The target is a bacterial histidine triad nucleotide-binding protein.

Target sequence: MPSIFSKIIAGEIPSKKVYSDELVTAFWDINPQRAVHILIVPNKEIRTVSEVTAEDELMLGRMFTAARRIAEDLGIAQSGYRLIVNCGEHGGQEVPHVHMHLLGGESVGPMLKRKSAE

Starting antibody Fv, with VH and VL each numbered sequentially: VH: QVQLQESGPGLVKPSQTLSLTCSFSGFSDFDYYFEYGWIRQPSGKGLEWLAYIDHEDDTDYNPSLKSRLTISKDTSKNQVSLKITSVTAADTAVYFCARVVLGITDYWGQGTLVTVSS VL: DIQMTQSTSSLSASVGDRVTITCRASQRIDDNLAWYQQKPGKAVKLLIYYADDLLSGVPSRFSGSGSGTDYTLTISSLQQEDFATYFCQQVYSDNYTFGQGTKLEIK

Folding the sequences together gives this model.
Amino acid sequence: MPSIFSKIIAGEIPSKKVYSDELVTAFWDINPQRAVHILIVPNKEIRTVSEVTAEDELMLGRMFTAARRIAEDLGIAQSGYRLIVNCGEHGGQEVPHVHMHLLGGESVGPMLKRKSAE
Amino acid sequence: QVQLQESGPGLVKPSQTLSLTCSFSGFSDFDYYFEYGWIRQPSGKGLEWLAYIDHEDDTDYNPSLKSRLTISKDTSKNQVSLKITSVTAADTAVYFCARVVLGITDYWGQGTLVTVSS
Amino acid sequence: DIQMTQSTSSLSASVGDRVTITCRASQRIDDNLAWYQQKPGKAVKLLIYYADDLLSGVPSRFSGSGSGTDYTLTISSLQQEDFATYFCQQVYSDNYTFGQGTKLEIK
């Protein structure tokens, strides 16, 4: 069964798209966690980063150049933004389709909460 | 394939409560991406949204009708229900079940006619 | 509430014609607009969302355009199956108001 992101890419489910080309599609997260929260998704359905191969490198690279263009278009290039790719359960991946979060438009906060010193 | 099926009484007397049920099939379980709800169309008139409910049971009601509306869902039965209290002839309409993404209705039921008459 | 106005309630056209249906919002809605097709006895269908995004499976003769307050649905070459009523809807604010509809009839 295609992932929810594959259905969005195919135009079967409405989304607020901000970028699309032959390799990647980007759209707003339905529940934004910051003022800017975009999902950048390869058009090819790959379940996790662990399943990518060398033949996917152009597509994966395109996700980053798309992120740069989106950040410029949304006016957050100067203030900065964070790119996050989660893999598997401990990485917090909730959709079985590789995707990169673009977060910005306000402070994203610390990368991880510090463990207590011992 | 996605299917939405309305079920309703056909005829309701003034001052009574109108109860409608929508059964849905042809897609995966309820997920956080979709809301479900109701839209109506009086004869020869335009469309009017009534109520939506999301995966967390958060509800959104048309403000002009809010005091008379109750929407609920039963995910174990794939059903969404609407109640309209104290009906009058103005509530005579075709009632549509709706699947909603970002306020956009991407699937509609076929509609069921409800007539309010003595 | 944002009011959606379809200035033409009924249009007559022939198969093969180019048809344009207009929709005006009472304030700017930033492309938060959808178009629907309604035929008697059939489920309403979504055609276009966010002003110009065509839903998968909708024929390419349908297109949307516009910005701000003024939006249009265009059918580039009308087919027999396109005779229907067309509604716009704003999804900018929580009240999700619809236009009153434009009925497209055989000339």
């Amino acid at each position: 069964m295609p992932s929810i992101f594959s259905k969005i890419i195919a135009g079967e489910i409405p989304s607020k798209k901000v970028y699309s080309d032959e390799l990647v599609t980007a759209f707003w997260d339905i529940n934004p966690q910051r003022a800017v929260h975009i999902l950048i998704v390869p058009n090819k359905e790959i379940r996790t980063v662990s399943e990518v191969t060398a033949e996917d490198e152009l597509m994966l690279g395109r996700m980053f150049t798309a992120a740069r263009r989106i950040a410029e278009d949304l006016g957050i290039a100067q203030s900065g933004y964070r790119l996050i790719v989660n893999c598997g359960e401990h990485g917090g991946q909730e959709v079985p389709h590789v995707h990169m979060h673009l977060l910005g438009g306000e402070s994203v906060g610390p990368m991880l909460k510090r463990k207590s010193a011992e | 394939q996605v299917q939405l099926q309305e079920s309703g009484p056909g005829l309701v007397k003034p001052s009574q409560t109108l109860s409608l049920t929508c059964s849905f099939s042809g897609f995966s379980d309820f997920d956080y991406y979709f809301e479900y709800g109701w839209i109506r169309q009086p004869s020869g008139k335009g469309l009017e949204w009534l109520a939506y409910i999301d995966h967390e049971d958060d509800t959104d009601y048309n403000p002009s009708l809010k005091s008379r509306l109750t929407i609920s869902k039963d995910t174990s039965k794939n059903q969404v229900s609407l109640k309209i209290t104290s009906v009058t002839a103005a509530d005579t309409a075709v009632y549509f079940c709706a699947r909603v993404v970002l306020g956009i209705t991407d699937y509609w039921g076929q509609g069921t006619l409800v007539t309010v008459s003595s | 509430d944002i009011q959606m106005t379809q200035s033409t309630s009924s249009l007559s056209a022939s198969v093969g014609d180019r048809v344009t249906i207009t929709c005006r919002a009472s304030q700017r809605i930033d492309d938060n607009l959808a178009w629907y097709q309604q035929k008697p006895g059939k489920a309403v269908k979504l055609l276009i969302y966010y002003a110009d995004d065509l839903l998968s499976g909708v024929p390419s003769r349908f297109s949307g355009s516009g910005s701000g307050t003024d939006y249009t649905l265009t059918i580039s070459s009308l087919q027999q199956e396109d005779f229907a009523t067309y509604f716009c809807q704003q999804v900018y604010s929580d009240n999700y108001t619809f236009g009153q509809g434009t009925k497209l009839e055989i000339k």

All structures and binding changes described here are computed by a model, not measured.

Step 1 makes the mutation VH p.Glu35Tyr in CDR-H1, and predicted binding is essentially unchanged. Neither the glutamate nor the tyrosine keeps up a contact with the target, which probably explains why trading an acid for an aromatic ring matters so little. The starting design remains the parent sequence, the best design so far and the basis for the next comparison.

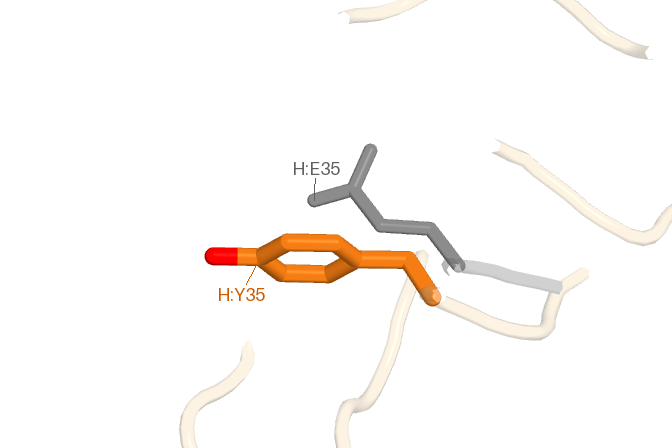
VH p.Glu35Tyr, with the old side chain in gray and the new one in orange; target residues, otherwise blue, are too distant to appear. Only one of the repeated predictions is pictured each time, with dashes for its possible hydrogen bonds; only those that persist from model to model count as bonds in the text.

Step 2 combines VH p.Phe34Leu + VH p.Val101Thr + VL p.Tyr50Arg, which is predicted to diminish binding sharply. Both new VH residues lose target Ile13: Leu34 touches only target Ile4, and Thr101 only target Pro14. In CDR-L2, VL Tyr50 lies against target Ser15 and Lys16, whereas arginine gives up the serine and brings a positive charge near the lysine. Reduced hydrophobic cover and charge repulsion are both plausible causes, and the set is dropped.

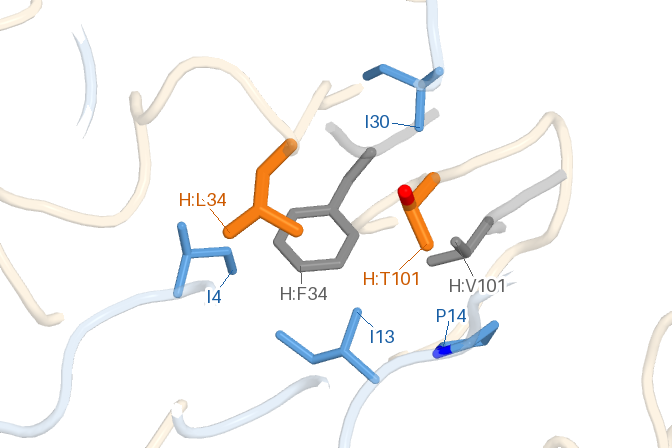
VH p.Phe34Leu + VH p.Val101Thr beside target Ile4, Ile13, Pro14 and Ile30.

Step 3 introduces VH p.Tyr32Trp, and predicted binding is improved. Tyrosine at this CDR-H1 position touches only target Ile30, while tryptophan also reaches target Ile4 and Val95. Next door, VH Tyr33 gains a hydrogen bond to the backbone of target Pro14, although VH Phe34 loses target Ile4. The broader indole ring probably helps by shielding more of these branched, nonpolar side chains from water. VH Trp32 enters the parent sequence.

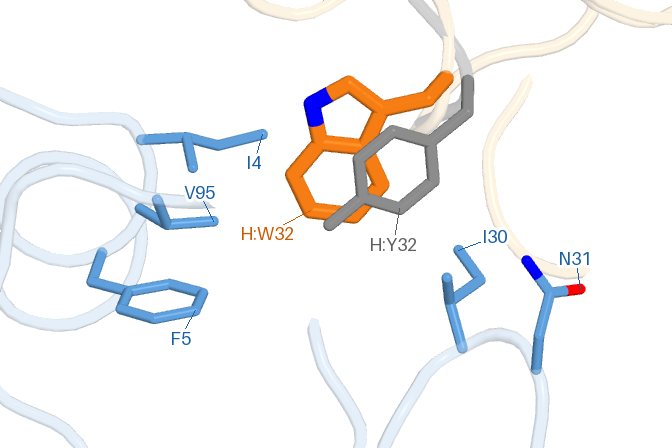
VH p.Tyr32Trp with target Ile4, Phe5, Ile30, Asn31 and Val95.

In step 4, VH p.Tyr33Met is predicted to diminish binding. The tyrosine nestles among target Ile4, Ile8, Ile13 and Ile30 and hydrogen-bonds to the backbone of target Pro14. Methionine retains only Ile4, and a new contact between VH Val101 and target Ile13 appears not to compensate. Tyrosine seems suited to this site because it pairs a wide hydrophobic face with a polar tip, and it is kept.

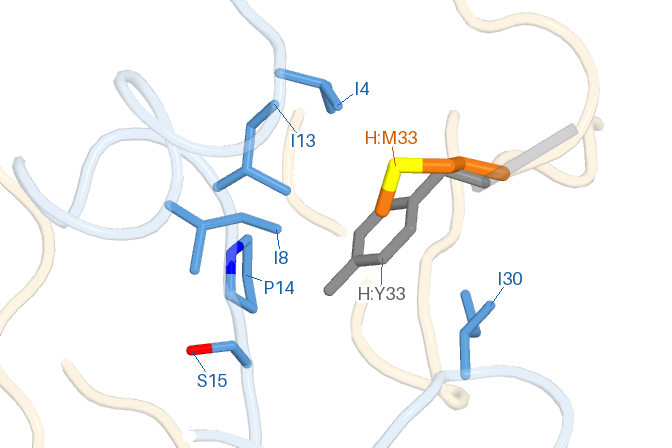
VH p.Tyr33Met among target Ile4, Ile8, Ile13, Pro14 and Ile30.

Step 5 tests the neighboring mutation VH p.Phe34Met, and predicted binding is reduced. Both side chains touch target Ile13, so the contacts alone do not explain the loss. A rigid aromatic ring may fit the isoleucine better, or support CDR-H1 better, than a flexible chain does. The parent sequence keeps VH Phe34.

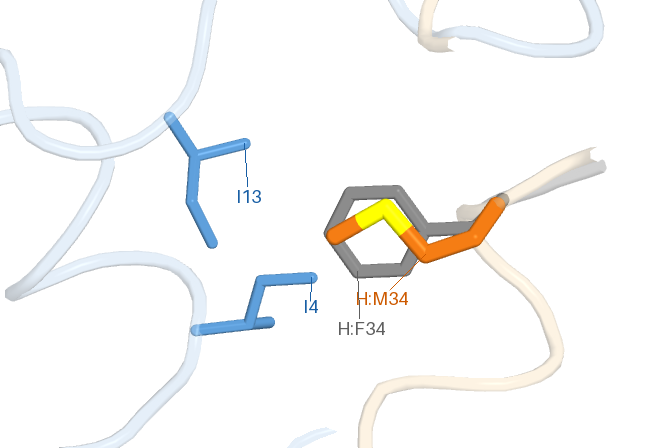
VH p.Phe34Met next to target Ile4 and Ile13.

Step 6 pairs VL p.Asn32Asp + VL p.Val91Phe and is predicted to boost binding. These positions, in CDR-L1 and CDR-L3 respectively, have no lasting contact with the target before or after, so direct interactions do not account for the gain. An added negative charge could complement the target's lysines from a distance, but neither mutation is tested alone. Both pass into the parent sequence.

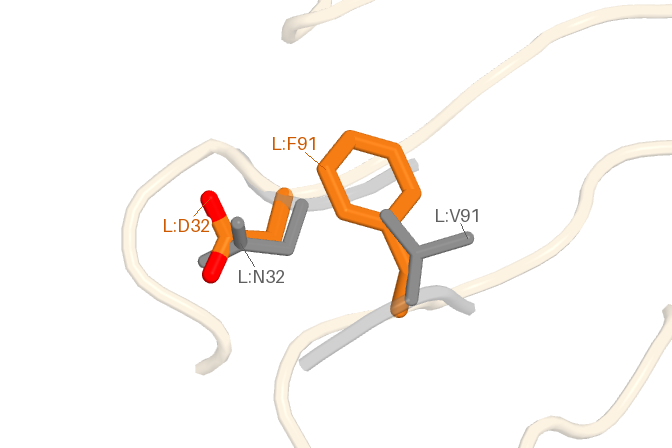
VL p.Asn32Asp + VL p.Val91Phe, with no target residue near enough to show.

With VH p.Phe34Leu + VH p.Leu102Val in step 7, predicted binding is greatly reduced. VH Leu34 fails to hold the phenylalanine's contact with target Ile13. In CDR-H3, the shorter VH Val102 keeps target Ile30 but loses Ser15. The hydrogen bond from VH Tyr33 to target Pro14 also disappears. This fits the preference for phenylalanine seen in step 5, though the valine may share the blame. Neither mutation is retained.

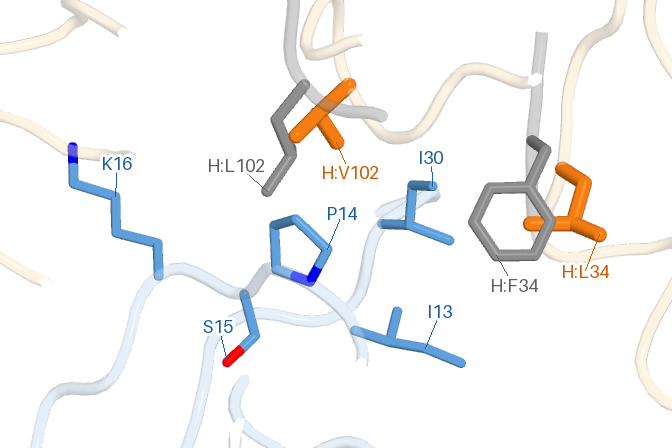
VH p.Phe34Leu + VH p.Leu102Val with target Ile13, Pro14, Ser15, Lys16 and Ile30.

Step 8 applies VH p.Asp60Lys + VH p.Val100Ala + VL p.Phe91Val, and predicted binding is improved. None of these residues, in CDR-H2, CDR-H3 and CDR-L3, engages the target steadily in either form. Elsewhere, however, VL Asp30 and Asp32 form salt bridges with target Lys16, and VL Asp30 adds a backbone hydrogen bond to it. VH Leu102 loses target Ser15, and VL Leu55 loses target Pro14.

The mutations may act indirectly, shifting the loops so that the acids meet the lysine, but none can be credited individually. All three are carried forward, which returns VL position 91 to its original valine.

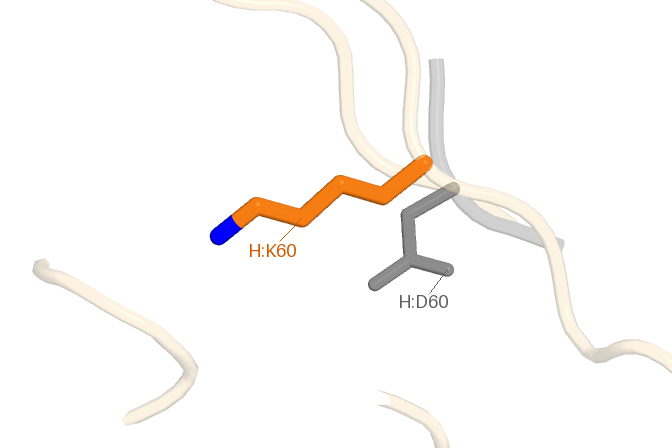
VH p.Asp60Lys, with no target residue within drawing range.

Step 9, VH p.Trp32Met + VL p.Asp32Arg, is predicted to diminish binding severely. Where VH Trp32 covers target Ile4, Ile30 and Val95, methionine touches only target Glu94. VL Arg32 cannot replace the aspartate's salt bridge to target Lys16, and VL Asp30 lets go of that lysine too. VH Tyr33 also loses its hydrogen bond. Damage to both the hydrophobic and the charged regions probably contributes, and the parent sequence stands.

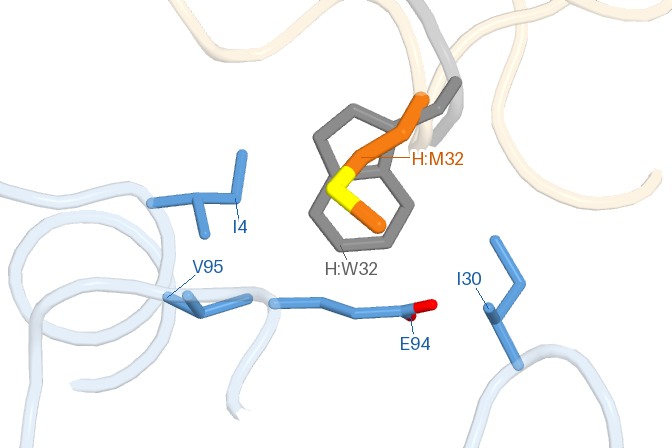
VH p.Trp32Met near target Ile4, Ile30, Glu94 and Val95.

In step 10, VH p.Asp29Met leaves predicted binding about the same. The CDR-H1 aspartate only grazes target Met1, and the methionine finds no stable partner. Extra hydrophobicity presumably offers little when there is no surface to bury it against. The mutation is not adopted.

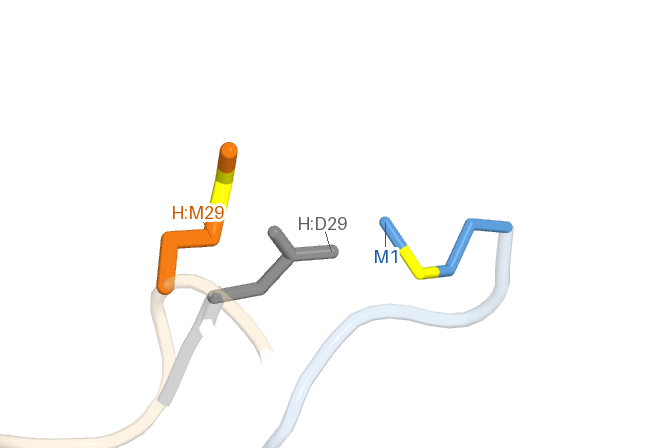
VH p.Asp29Met and target Met1.

Step 11 brings together VH p.Tyr33Leu + VL p.Tyr50Gln, and predicted binding is strongly reduced. VH Leu33 still meets target Ile4, Ile13 and Ile30, but misses Ile8 and has no hydroxyl to offer the Pro14 backbone. VL Gln50 stays against target Lys16 while losing Ser15, and the backbone hydrogen bond between VL Asp30 and that lysine is gone. Alongside step 4, this suggests that hydrophobicity alone is insufficient at VH position 33, although the VL mutation may also be costly. Both tyrosines stay.

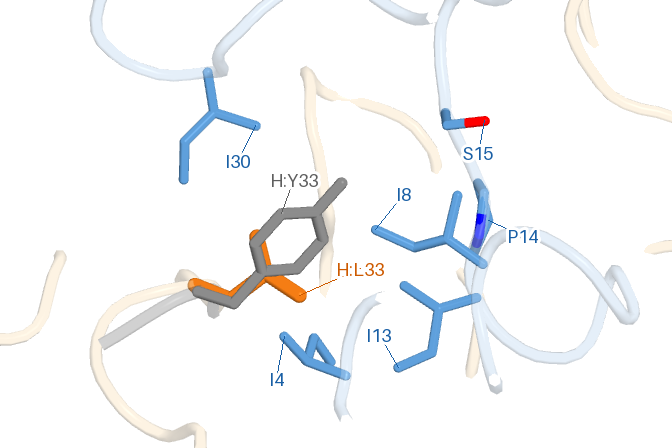
VH p.Tyr33Leu among target Ile4, Ile8, Ile13, Pro14 and Ile30.

For step 12, VH p.Tyr33Met + VH p.Phe34Ile + VL p.Ser56Leu is predicted to diminish binding greatly. VH Met33 loses target Ile13 and the hydrogen bond to Pro14, while VH Ile34 touches target Ile4 instead of Ile13. In CDR-L2, VL Leu56 preserves the serine's contacts with target Gly11 and Glu12. The VH mutations are the likelier cause, since both positions are also sensitive when changed singly. The set is discarded.

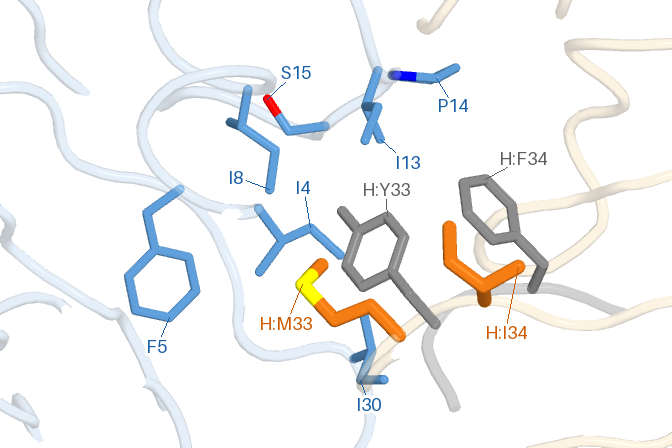
VH p.Tyr33Met + VH p.Phe34Ile with target Ile4, Ile8, Ile13, Pro14 and Ile30.

Step 13 makes VH p.Phe30Gly + VL p.Tyr49Ser + VL p.Ser56Tyr, and predicted binding is roughly unchanged. VH Phe30 rests on target Ser3, Ile4 and Lys7, whereas glycine merely brushes Ile4. In the framework, VL Ser49 loses the tyrosine's hydrogen bond to target Lys17 and most of its contact with Pro14. VL Tyr56 keeps the hydrogen bond to target Gly11, which runs between backbones and so needs no particular side chain.

Meanwhile, VL Asp53 gains a salt bridge with target Lys17, VH Phe34 reaches target Ile4, and VL Leu55 meets target Ile13. These gains may offset the losses, or the lost contacts may be worth little. The parent sequence is retained.

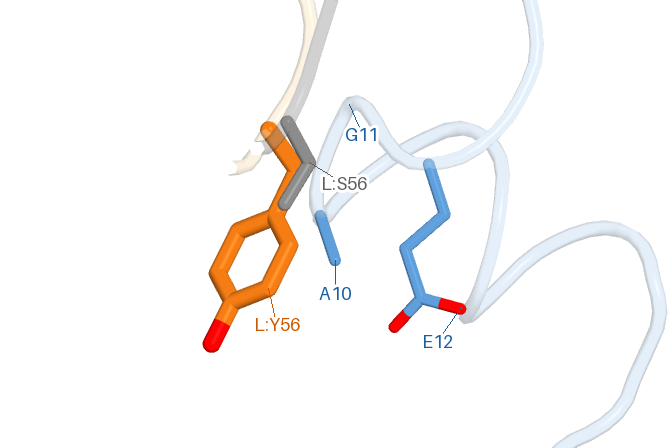
VL p.Ser56Tyr beside target Ala10, Gly11 and Glu12.

Step 14 tries VH p.Phe27Val, with no appreciable change in predicted binding. Neither side chain settles against the target, so this part of CDR-H1 apparently tolerates a smaller residue. Unlike the rings at VH positions 33 and 34, this one has no steady target contact to lose. The mutation is left out.

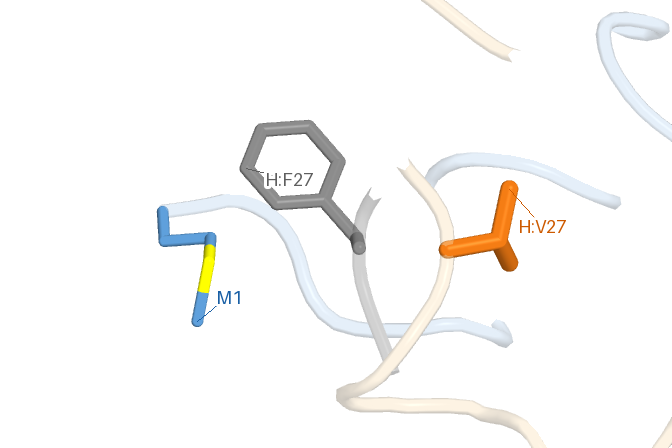
VH p.Phe27Val and target Met1.

After VH p.Leu102Lys in step 15, predicted binding holds about level. Lysine lies against target Ile30 as leucine does, and adds a hydrogen bond to that residue's backbone. Its long hydrocarbon stem probably stands in for leucine, while the new bond may only repay the cost of drawing a charged group partly out of water. The parent sequence keeps VH Leu102.

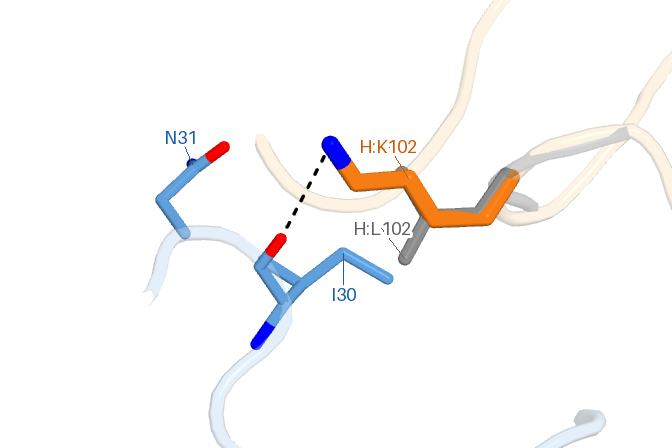
VH p.Leu102Lys next to target Ile30 and Asn31.

Step 16 combines VH p.Ser28Pro + VH p.Phe30Tyr + VL p.Ser93Thr, and predicted binding is much the same. VH position 28 and VL position 93 make no sustained target contact with either residue. VH Tyr30 keeps target Ile4 and Lys7, exchanges Ser3 for Ile13, and hydrogen-bonds to Lys7. Competition from water may limit the value of that bond. None of these mutations is carried forward.

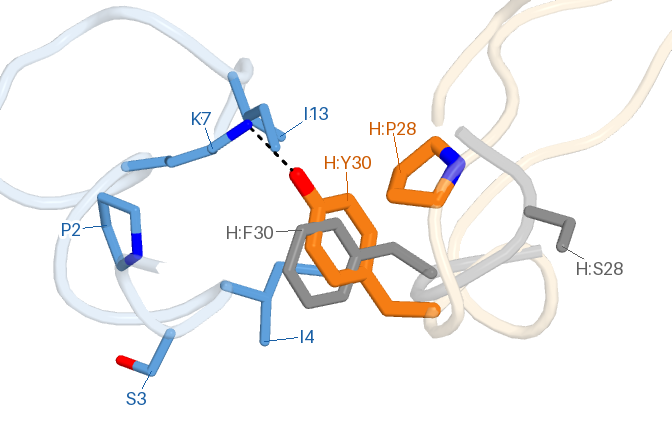
VH p.Ser28Pro + VH p.Phe30Tyr with target Pro2, Ser3, Ile4, Lys7 and Ile13.

In step 17, VH p.Tyr33Trp + VL p.Asp32Trp + VL p.Tyr49Leu is predicted to diminish binding sharply. VH Trp33 preserves the tyrosine's contacts and adds target Phe27, but VH Trp32, Phe34 and Ile104 lose target Ile30, Ile13 and Pro14, respectively. VL Trp32 lies against target Lys16 and Trp28 at the expense of a salt bridge. VL Leu49 scarcely reaches target Pro14 and loses the hydrogen bond to Lys17. Crowding by the larger rings and the loss of polar pairings could both contribute, and the set is rejected.

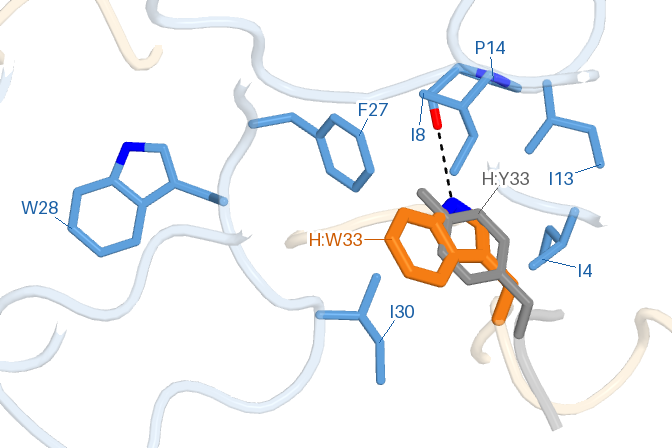
VH p.Tyr33Trp among target Ile4, Ile8, Ile13, Pro14, Phe27, Trp28 and Ile30.

The best design overall is the parent sequence from step 8. It differs from the start by VH p.Tyr32Trp + VH p.Asp60Lys + VH p.Val100Ala + VL p.Asn32Asp. Its predicted binding is greatly improved over the start, and its interface is modelled with confidence.

Final sequence: VH: QVQLQESGPGLVKPSQTLSLTCSFSGFSDFDWYFEYGWIRQPSGKGLEWLAYIDHEDDTKYNPSLKSRLTISKDTSKNQVSLKITSVTAADTAVYFCARAVLGITDYWGQGTLVTVSS VL: DIQMTQSTSSLSASVGDRVTITCRASQRIDDDLAWYQQKPGKAVKLLIYYADDLLSGVPSRFSGSGSGTDYTLTISSLQQEDFATYFCQQVYSDNYTFGQGTKLEIK

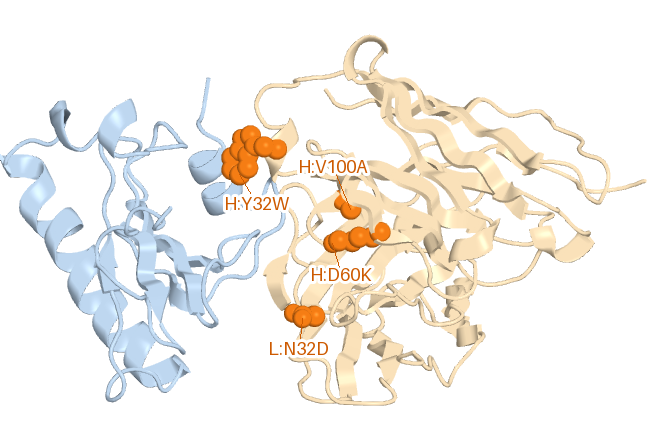
The whole final complex, with the target in pale blue, the binder in pale orange and side chains that differ from the start as orange spheres.

Against this target, the predictions favor an aromatic CDR-H1 covering the hydrophobic patch of target Ile4, Ile8, Ile13, Ile30 and Val95. Single mutations give the clearest evidence: tryptophan at VH 32 spans more of the patch, tyrosine at VH 33 combines packing with a hydrogen bond to the target backbone, and phenylalanine at VH 34 is preferred beside target Ile13. Around this core, VH Val101, Ile104 and Asp106 meet target Pro14, while either leucine or lysine at VH 102 serves against target Ile30.

On the VL side, the predictions favor aspartates at positions 30 and 32 facing target Lys16, with VL Tyr50 alongside, though this evidence comes from combined mutations. VH Lys60 and Ala100 accompany that arrangement without a steady target contact of their own. VH 30, VL 49 and VL 56 touch the target but tolerate replacement in at least one combination, and the mutations tried at VH 27, 29 and 35 make little difference.

The changes to avoid are nonaromatic residues at VH 32 to 34 and, less certainly, positive charges near target Lys16 or several bulky substitutions at once. An extra hydrogen bond does not by itself promise better predicted binding; the best-ranked design keeps the aromatic core intact while pairing the target's Lys16 with acidic side chains.